# Refining a nanobody against a DUF6527 family protein

The target is a DUF6527 family protein from Mycobacteriaceae.

Target sequence: MAAEVLADLSAGYDRLVDHGEGIETAWYPDGSVGVRHTCDRGEKRGTIICAPRLVLDEPGGHTIVNREPVTISPSVGCFDCGLHGFIQNGRWEPC

Starting nanobody, numbered sequentially rather than by an antibody scheme: QVKLEESGGGLVQAGRSLRLSCAASEHISSLNAMGWFRQAPGKERESVAVIFISDGIISYADSVKGRFTISRDNAKKTLYLQMNSLKPEDTAVYYCAAKSGSRSGFKSWGQGTQVTVSS

Co-folded model of the target and the binder:
């Protein structure tokens, strides 16, 4: 929602990569990538995996600058909880 | 914590516009993010528009894209929400919120301002 139309990122991916601090990328057979995280509603009990899928390589969207190790531009944000940062060289860099 | 105070709400006919203001007790440039949230009766609070201060990235809820615009005036320490083409489903209490750190959530909240859109 904040960055892109949200999609269910719980299934259908080939692999799931952990970038630290609860931030993950889900990689799909068609080459698309989703970013998911534990939303701040996930404080302790009742953790919710908020799985915003970014529409990468679309006008006004995000691009995969490098696939391995992954770098995504621009910053990734979740406007529900305020998560914000960069996925650079396979690592989460909050900003 | 930054203190936030909303204003500009009211009763308005569908199709008309309102501008909400949020006065902050600190310079906006010292914050990590600010945004507008809303809560309709019987519903959970939802994000409407957020600006991430460090890089200026702005995100909107799909339901308001093209109609609402978030902006700021750093000199006045004020965040705005311009709400055009209002619809009855935009009726809600609107809250201003801020986060100060890159690893914190939205911890500062205003008291809210009521927006009621009549058809």
């Amino acid at each position: 929602m904040a960055a892109e139309v949200l999609a269910d990122l719980s299934a259908g991916y080939d692999r799931l990569v952990d970038h630290g601090e609860g931030i993950e990328t889900a990689w799909y057979p068609d080459g698309s990538v989703g970013v998911r995280h534990t939303c701040d509603r996930g404080e302790k009990r009742g953790t919710i995996i908020c799985a915003p899928r970014l529409v990468l390589d679309e006008p006004g969207g995000h691009t995969i600058v490098n696939r391995e190790p992954v770098t995504i531009s621009p910053s990734v944000g979740c406007f529900d909880c305020g998560l914000h940062g960069f996925i650079q060289n396979g690592r989460w860099e909050p900003c | 914590q930054v203190k936030l105070e909303e204003s500009g709400g009211g009763l308005v006919q569908a199709g008309r516009s309102l501008r909400l203001s949020c006065a902050a007790s600190e310079h906006i440039s010292s914050l990590n993010a600010m945004g507008w949230f809303r809560q309709a009766p019987g519903k959970e609070r939802e994000s409407v528009a957020v600006i991430f201060i460090s890089d200026g990235i702005i995100s909107y809820a799909d339901s308001v894209k093209g109609r609402f615009t978030i902006s700021r005036d750093n000199a006045k320490k004020t965040l705005y929400l311009q709400m055009n083409s209002l619809k009855p489903e935009d009726t809600a209490v609107y809250y201003c919120a801020a986060k100060s750190g890159s690893r914190s959530g939205f911890k500062s909240w205003g008291q809210g301002t009521q927006v009621t859109v009549s058809s």

All structures and binding effects described here are computed, not measured.

## 1. F52→V

In the binder's CDR2, F52 rests against target G82 and H84. Is the candidate with F52→V a worse binder than its parent, the best design so far?

Prediction: Yes, it binds far worse, and the starting design stays. No reliable bound arrangement emerges. Valine is probably too short to cover the surface beneath the phenyl ring.

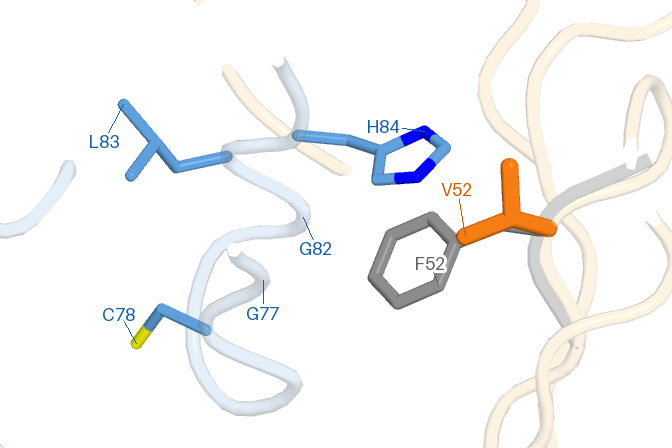
F52→V is overlaid on the parent's pose, with the old side chain gray, the new one orange, and target G77, C78, G82, L83 and H84 blue. Here and below, any dashes link polar atoms that lie close in one sampled model; the discussion ignores those that don't recur across predictions.

## 2. I57→L

Binder I57, in CDR2, only grazes target S75. Does I57→L leave binding increased, decreased or unchanged?

Prediction: Increased, and this candidate becomes the parent. L57 packs against target V76, perhaps because leucine branches farther from the backbone. The gain comes even though binder S102 loses its packing on target P94 and C95, and binder R103 its packing on P94.

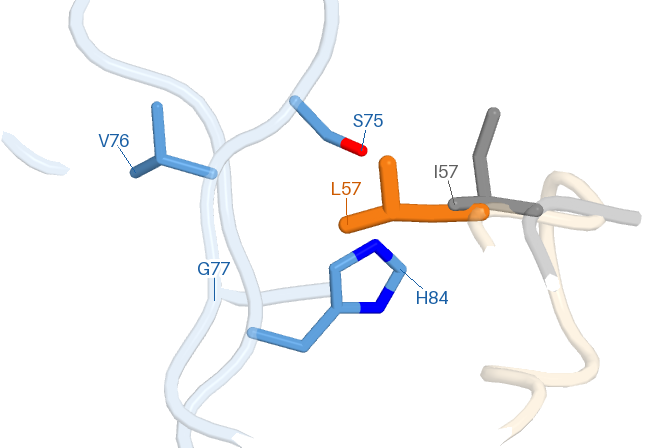
I57→L is shown beside target S75, V76, G77 and H84.

## 3. D55→W

Binder D55, in CDR2, hydrogen-bonds to target S75 and H84. Does D55→W damage the interface?

Prediction: Yes, binding likely suffers badly. The candidate cannot be placed on the target with confidence. Tryptophan is bulky and lacks aspartate's acceptor oxygens, so it presumably cannot serve these polar partners.

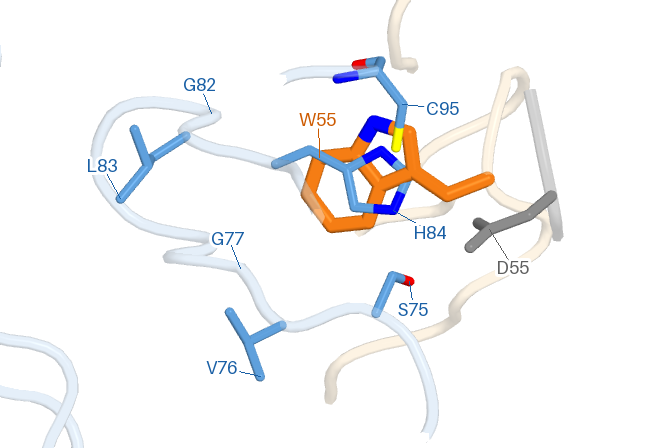
D55→W is overlaid on the parent's pose near target S75, V76, G77, G82, L83, H84 and C95.

## 4. D55→G

This replacement removes the binder side chain that bonds to target S75 and H84. Could D55→G give a tighter hold?

Prediction: No, a far looser hold, again without a dependable pose. Since both a large and a minimal residue fare poorly, losing the hydrogen bonds is a likelier cause than crowding alone.

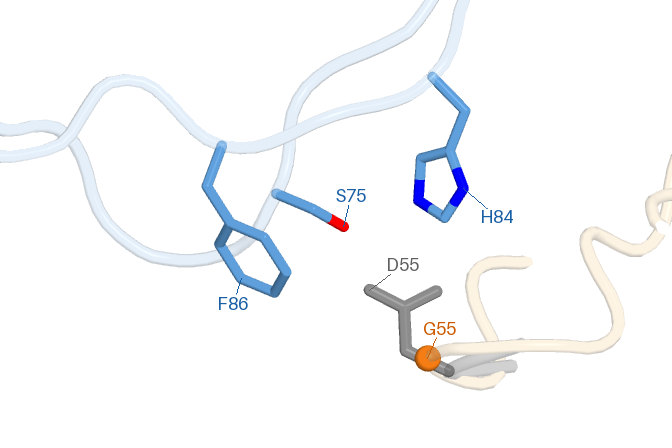
D55→G appears with target S75, H84 and F86.

## 5. S102→V

In the parent's CDR3, S102 just brushes target C95. In which direction does S102→V push binding?

Prediction: Upward, and V102 is carried forward alongside L57. Valine packs against target P94 and C95, where a compact nonpolar group plausibly suits the proline ring better than a hydroxyl does.

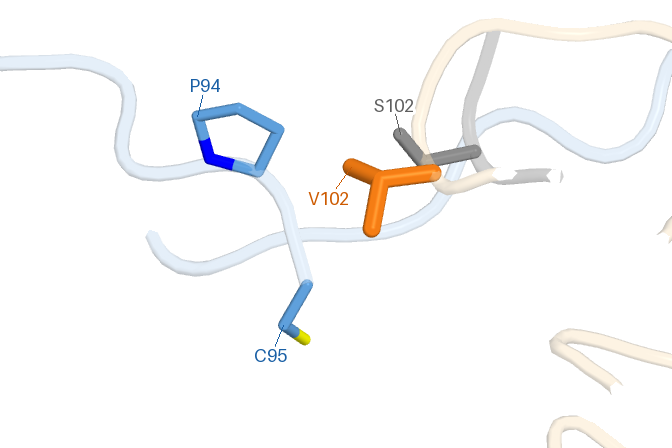
S102→V is shown with target P94 and C95.

## 6. F52→A

Binder F52 still lies against target G82 and H84. Does F52→A make a worse binder than the parent?

Prediction: Yes, it binds much worse, and no convincing complex forms. Alanine's lone methyl probably leaves the ring's space empty.

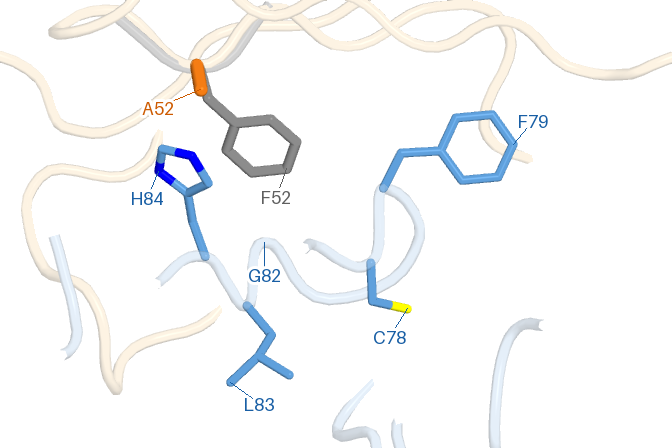
F52→A is overlaid on the parent's pose beside target C78, F79, G82, L83 and H84.

## 7. F52→H

Here an imidazole replaces the binder's phenyl ring over target G82 and H84. Is binding increased, decreased or unchanged by F52→H?

Prediction: Sharply decreased, with no trustworthy pose. Histidine is aromatic but smaller and more polar, which suggests that flatness alone is not enough here.

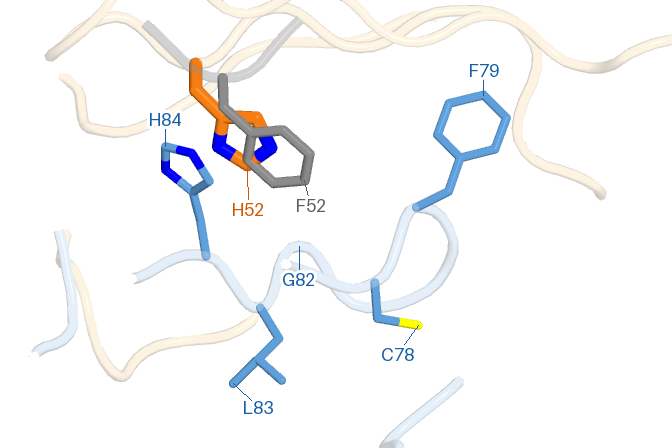
F52→H appears among target C78, F79, G82, L83 and H84.

## 8. F52→L

Leucine now replaces the binder ring that touches target G82 and H84. Does F52→L harm the interface?

Prediction: Yes, binding likely suffers greatly, and the binder's placement becomes uncertain. Leucine is hydrophobic but not flat, so the site seems to need both properties together.

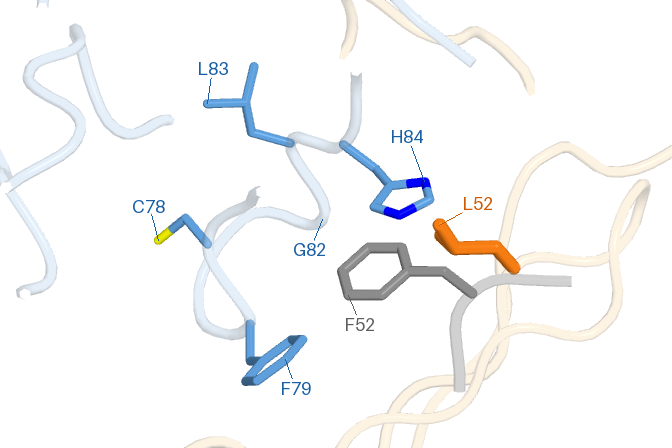
F52→L is drawn with target C78, F79, G82, L83 and H84.

## 9. F106→P

Binder F106, in CDR3, sits against target C81 and G82. Could F106→P tighten the hold on the target?

Prediction: No, the hold is much looser, and no reliable pose is found. Proline removes the aromatic surface and restricts the backbone, and either change could be responsible.

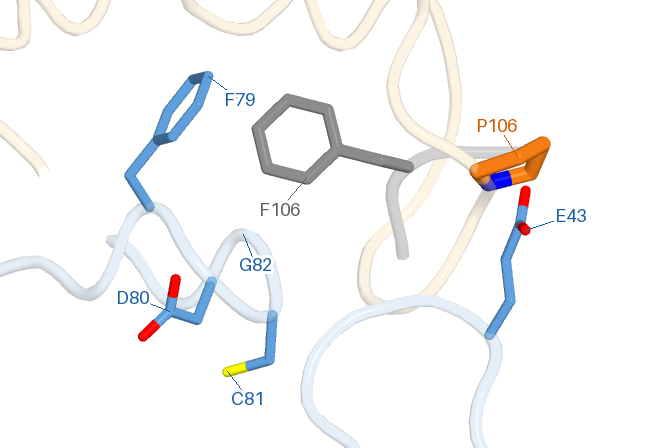
F106→P is shown near target E43, F79, D80, C81 and G82.

## 10. S59→I

Binder S59, in CDR2, touches F79 in a target loop. Which way does S59→I move binding?

Prediction: Upward, so I59 joins L57 and V102 in the parent. Isoleucine keeps the contact with target F79 and also reaches G77, probably helped by its larger nonpolar surface. Nearby, binder F52 gains packing on target L83, and binder L57 renews its contact with target V76.

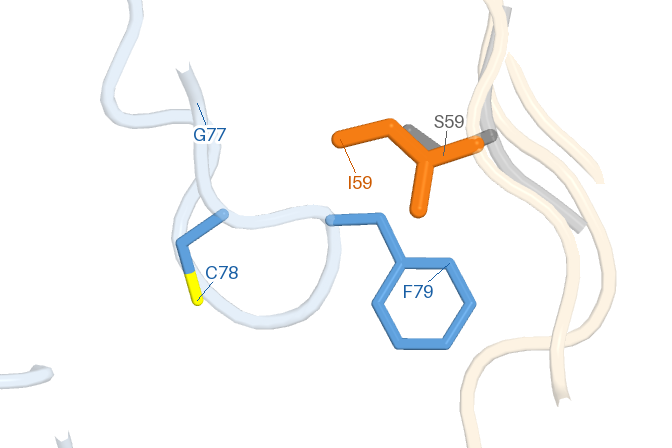
S59→I appears beside target G77, C78 and F79.

## 11. V102→K

Binder V102 rests on target P94 and C95. Is the binder worse than its parent after V102→K?

Prediction: Yes, it binds far worse. Lysine still touches target C95 but loses P94. Its long, charged side chain seems poorly matched to this small nonpolar patch.

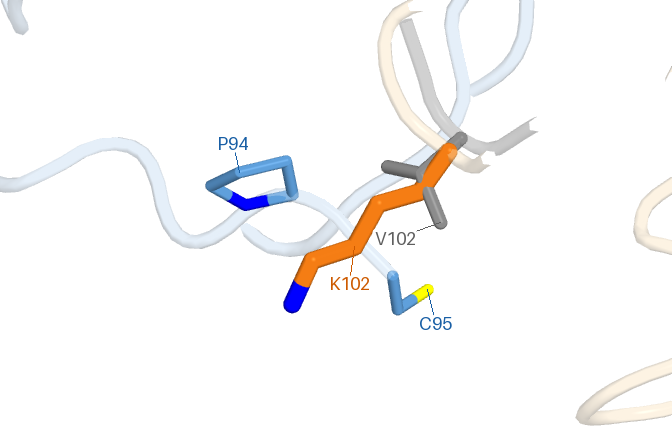
V102→K is drawn with target P94 and C95.

## 12. F52→L

In the parent carrying I59, F52 contacts target G82, L83 and H84. On this background, does F52→L increase binding, decrease it or leave it unchanged?

Prediction: Binding is greatly decreased. L52 touches only target H84, the pose shifts, and binder L57 comes away from target V76. The added packing at position 59 apparently cannot make up for the missing ring.

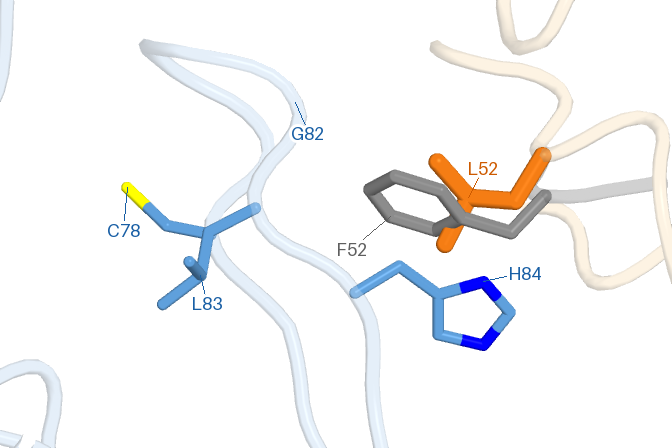
F52→L is shown among target C78, G82, L83 and H84.

## 13. N32→S

Binder N32, in CDR1, hydrogen-bonds to the backbone of target C95. Does N32→S damage the interface?

Prediction: Yes, binding likely suffers. Serine makes no lasting contact with the target, probably because it is too short. Binder K99 also loses its hydrogen bond to the backbone of target G82, suggesting that N32 helps hold neighboring contacts in place.

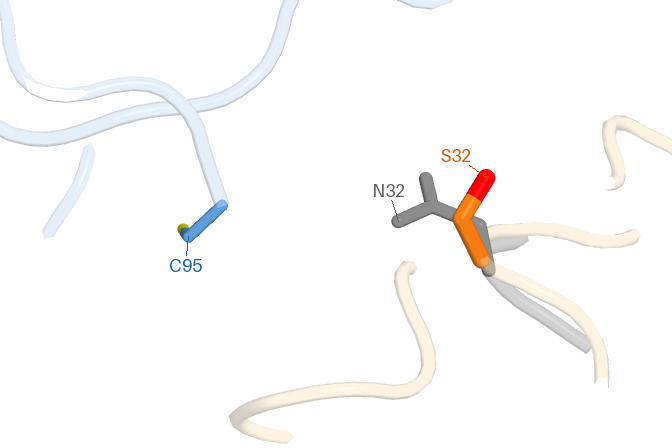
N32→S appears next to target C95.

## 14. V102→F

This candidate puts a ring where binder V102 meets target P94 and C95. Could V102→F give a tighter hold?

Prediction: No, a looser hold. Phenylalanine touches the same two residues, so the contacts do not explain the decline. Compact valine may simply fit more easily.

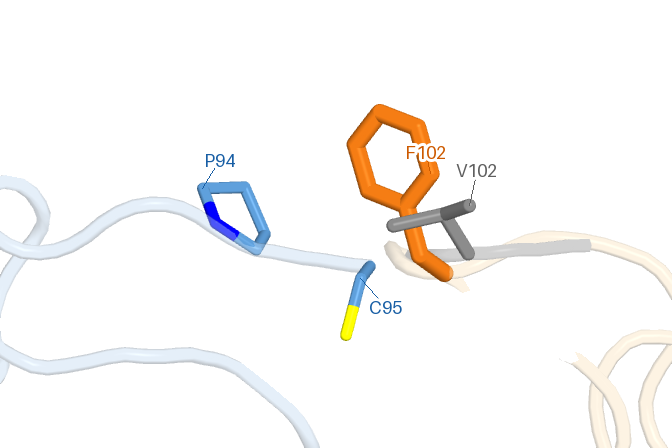
V102→F is shown beside target P94 and C95.

## 15. L57→T

Binder L57 leans on V76 in a target strand. In which direction does L57→T push binding?

Prediction: Downward. Threonine trades that packing for a hydrogen bond to target S75, and binder I59 loses touch with target G77. Nonpolar reach appears to be worth more here than an extra polar bond.

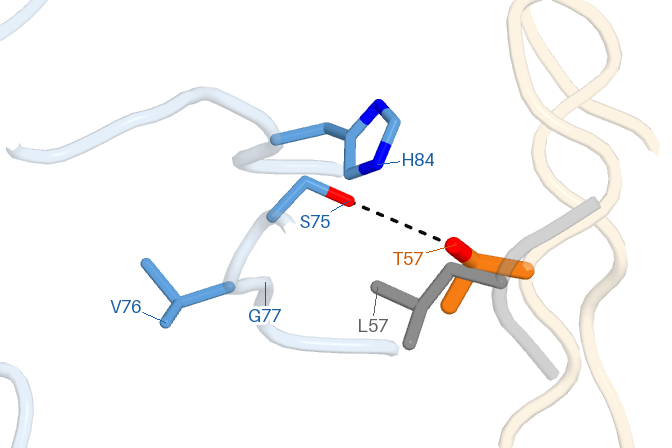
L57→T is drawn with target S75, V76, G77 and H84.

## 16. V50→P

Binder V50, in CDR2, lies against target F79. Does V50→P leave the binder worse than its parent?

Prediction: Yes, it binds much worse. Proline still contacts target F79, but A61 in the binder's framework no longer does. With its constrained backbone and missing amide hydrogen, proline may distort the surface that cradles this ring.

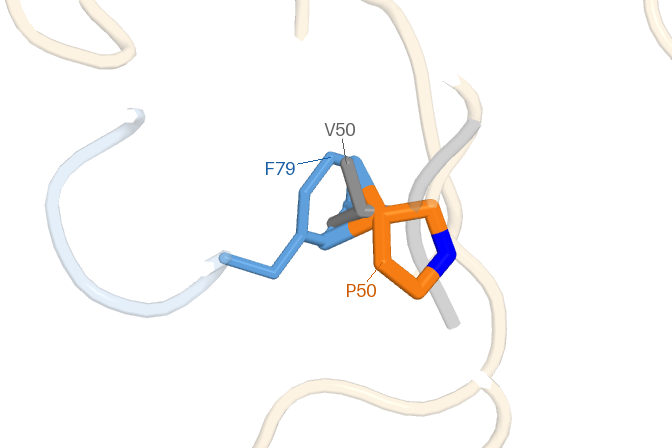
V50→P appears beside target F79.

## 17. F106→Y

This replacement adds a hydroxyl to the binder ring resting on target C81 and G82. Is binding increased, decreased or unchanged by F106→Y?

Prediction: Essentially unchanged, and the parent keeps F106. Tyrosine retains both contacts, packs against target F79 and hydrogen-bonds to its backbone. Binder L57 also gains contact with target H84, but binder S47 loses its own bond to the F79 backbone, so gains and losses may cancel.

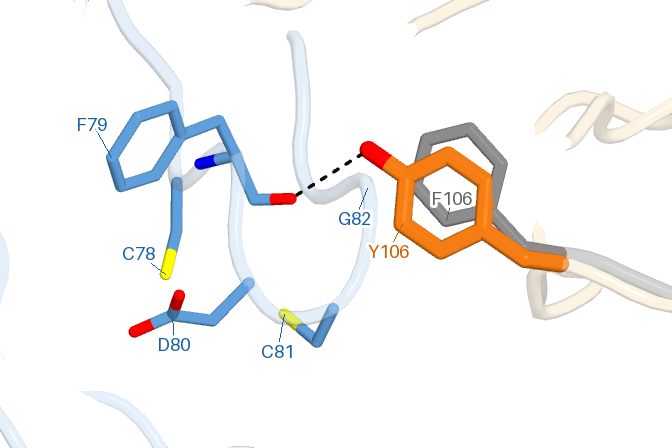
F106→Y is shown with target C78, F79, D80, C81 and G82.

## The resulting design

The best design carries I57→L + S59→I + S102→V. It has a confidently modelled interface and is predicted to bind far better than the starting nanobody.

Final sequence: QVKLEESGGGLVQAGRSLRLSCAASEHISSLNAMGWFRQAPGKERESVAVIFISDGLIIYADSVKGRFTISRDNAKKTLYLQMNSLKPEDTAVYYCAAKSGVRSGFKSWGQGTQVTVSS

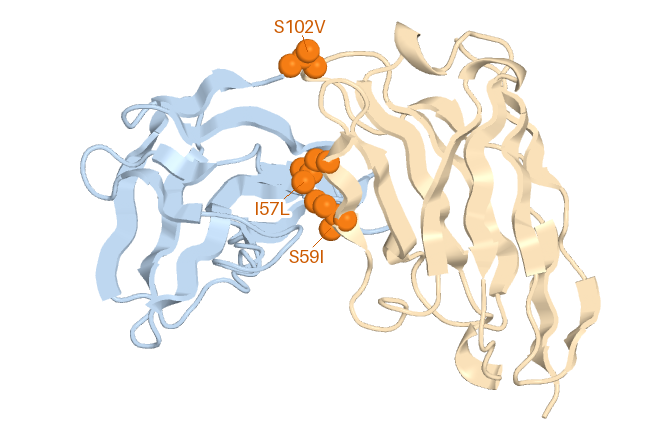
The whole final complex shows the target in pale blue, the binder in pale orange, and the side chains changed from the start as orange spheres.

## What this target wants from a binder

The predictions favor nonpolar side chains of well-matched size: leucine at binder position 57 against target V76, isoleucine at 59 against target G77 and F79, and valine at 102 against target P94 and C95. They also favor two aromatic residues. Phenylalanine at 52 covers target G82, L83 and H84 and outperforms every alternative tried, while phenylalanine or tyrosine serves at 106, over target C81 and G82.

The favored polar residues are binder D55, bonding to target S75 and H84, and binder N32, reaching the backbone of target C95. Other modelled contacts remain untested by replacement. In the binder's framework, S47 bonds to target F79 and D80, A61 touches target F79, and R45 makes a backbone hydrogen bond with the target's own R45. In CDR3, K99 bonds to the backbone of target G82, and R103 forms a salt bridge with target E21.

The predictions argue against giving up the binder's F52 or D55, shortening N32, and placing proline at 50 or 106, threonine at 57, or lysine or phenylalanine at 102.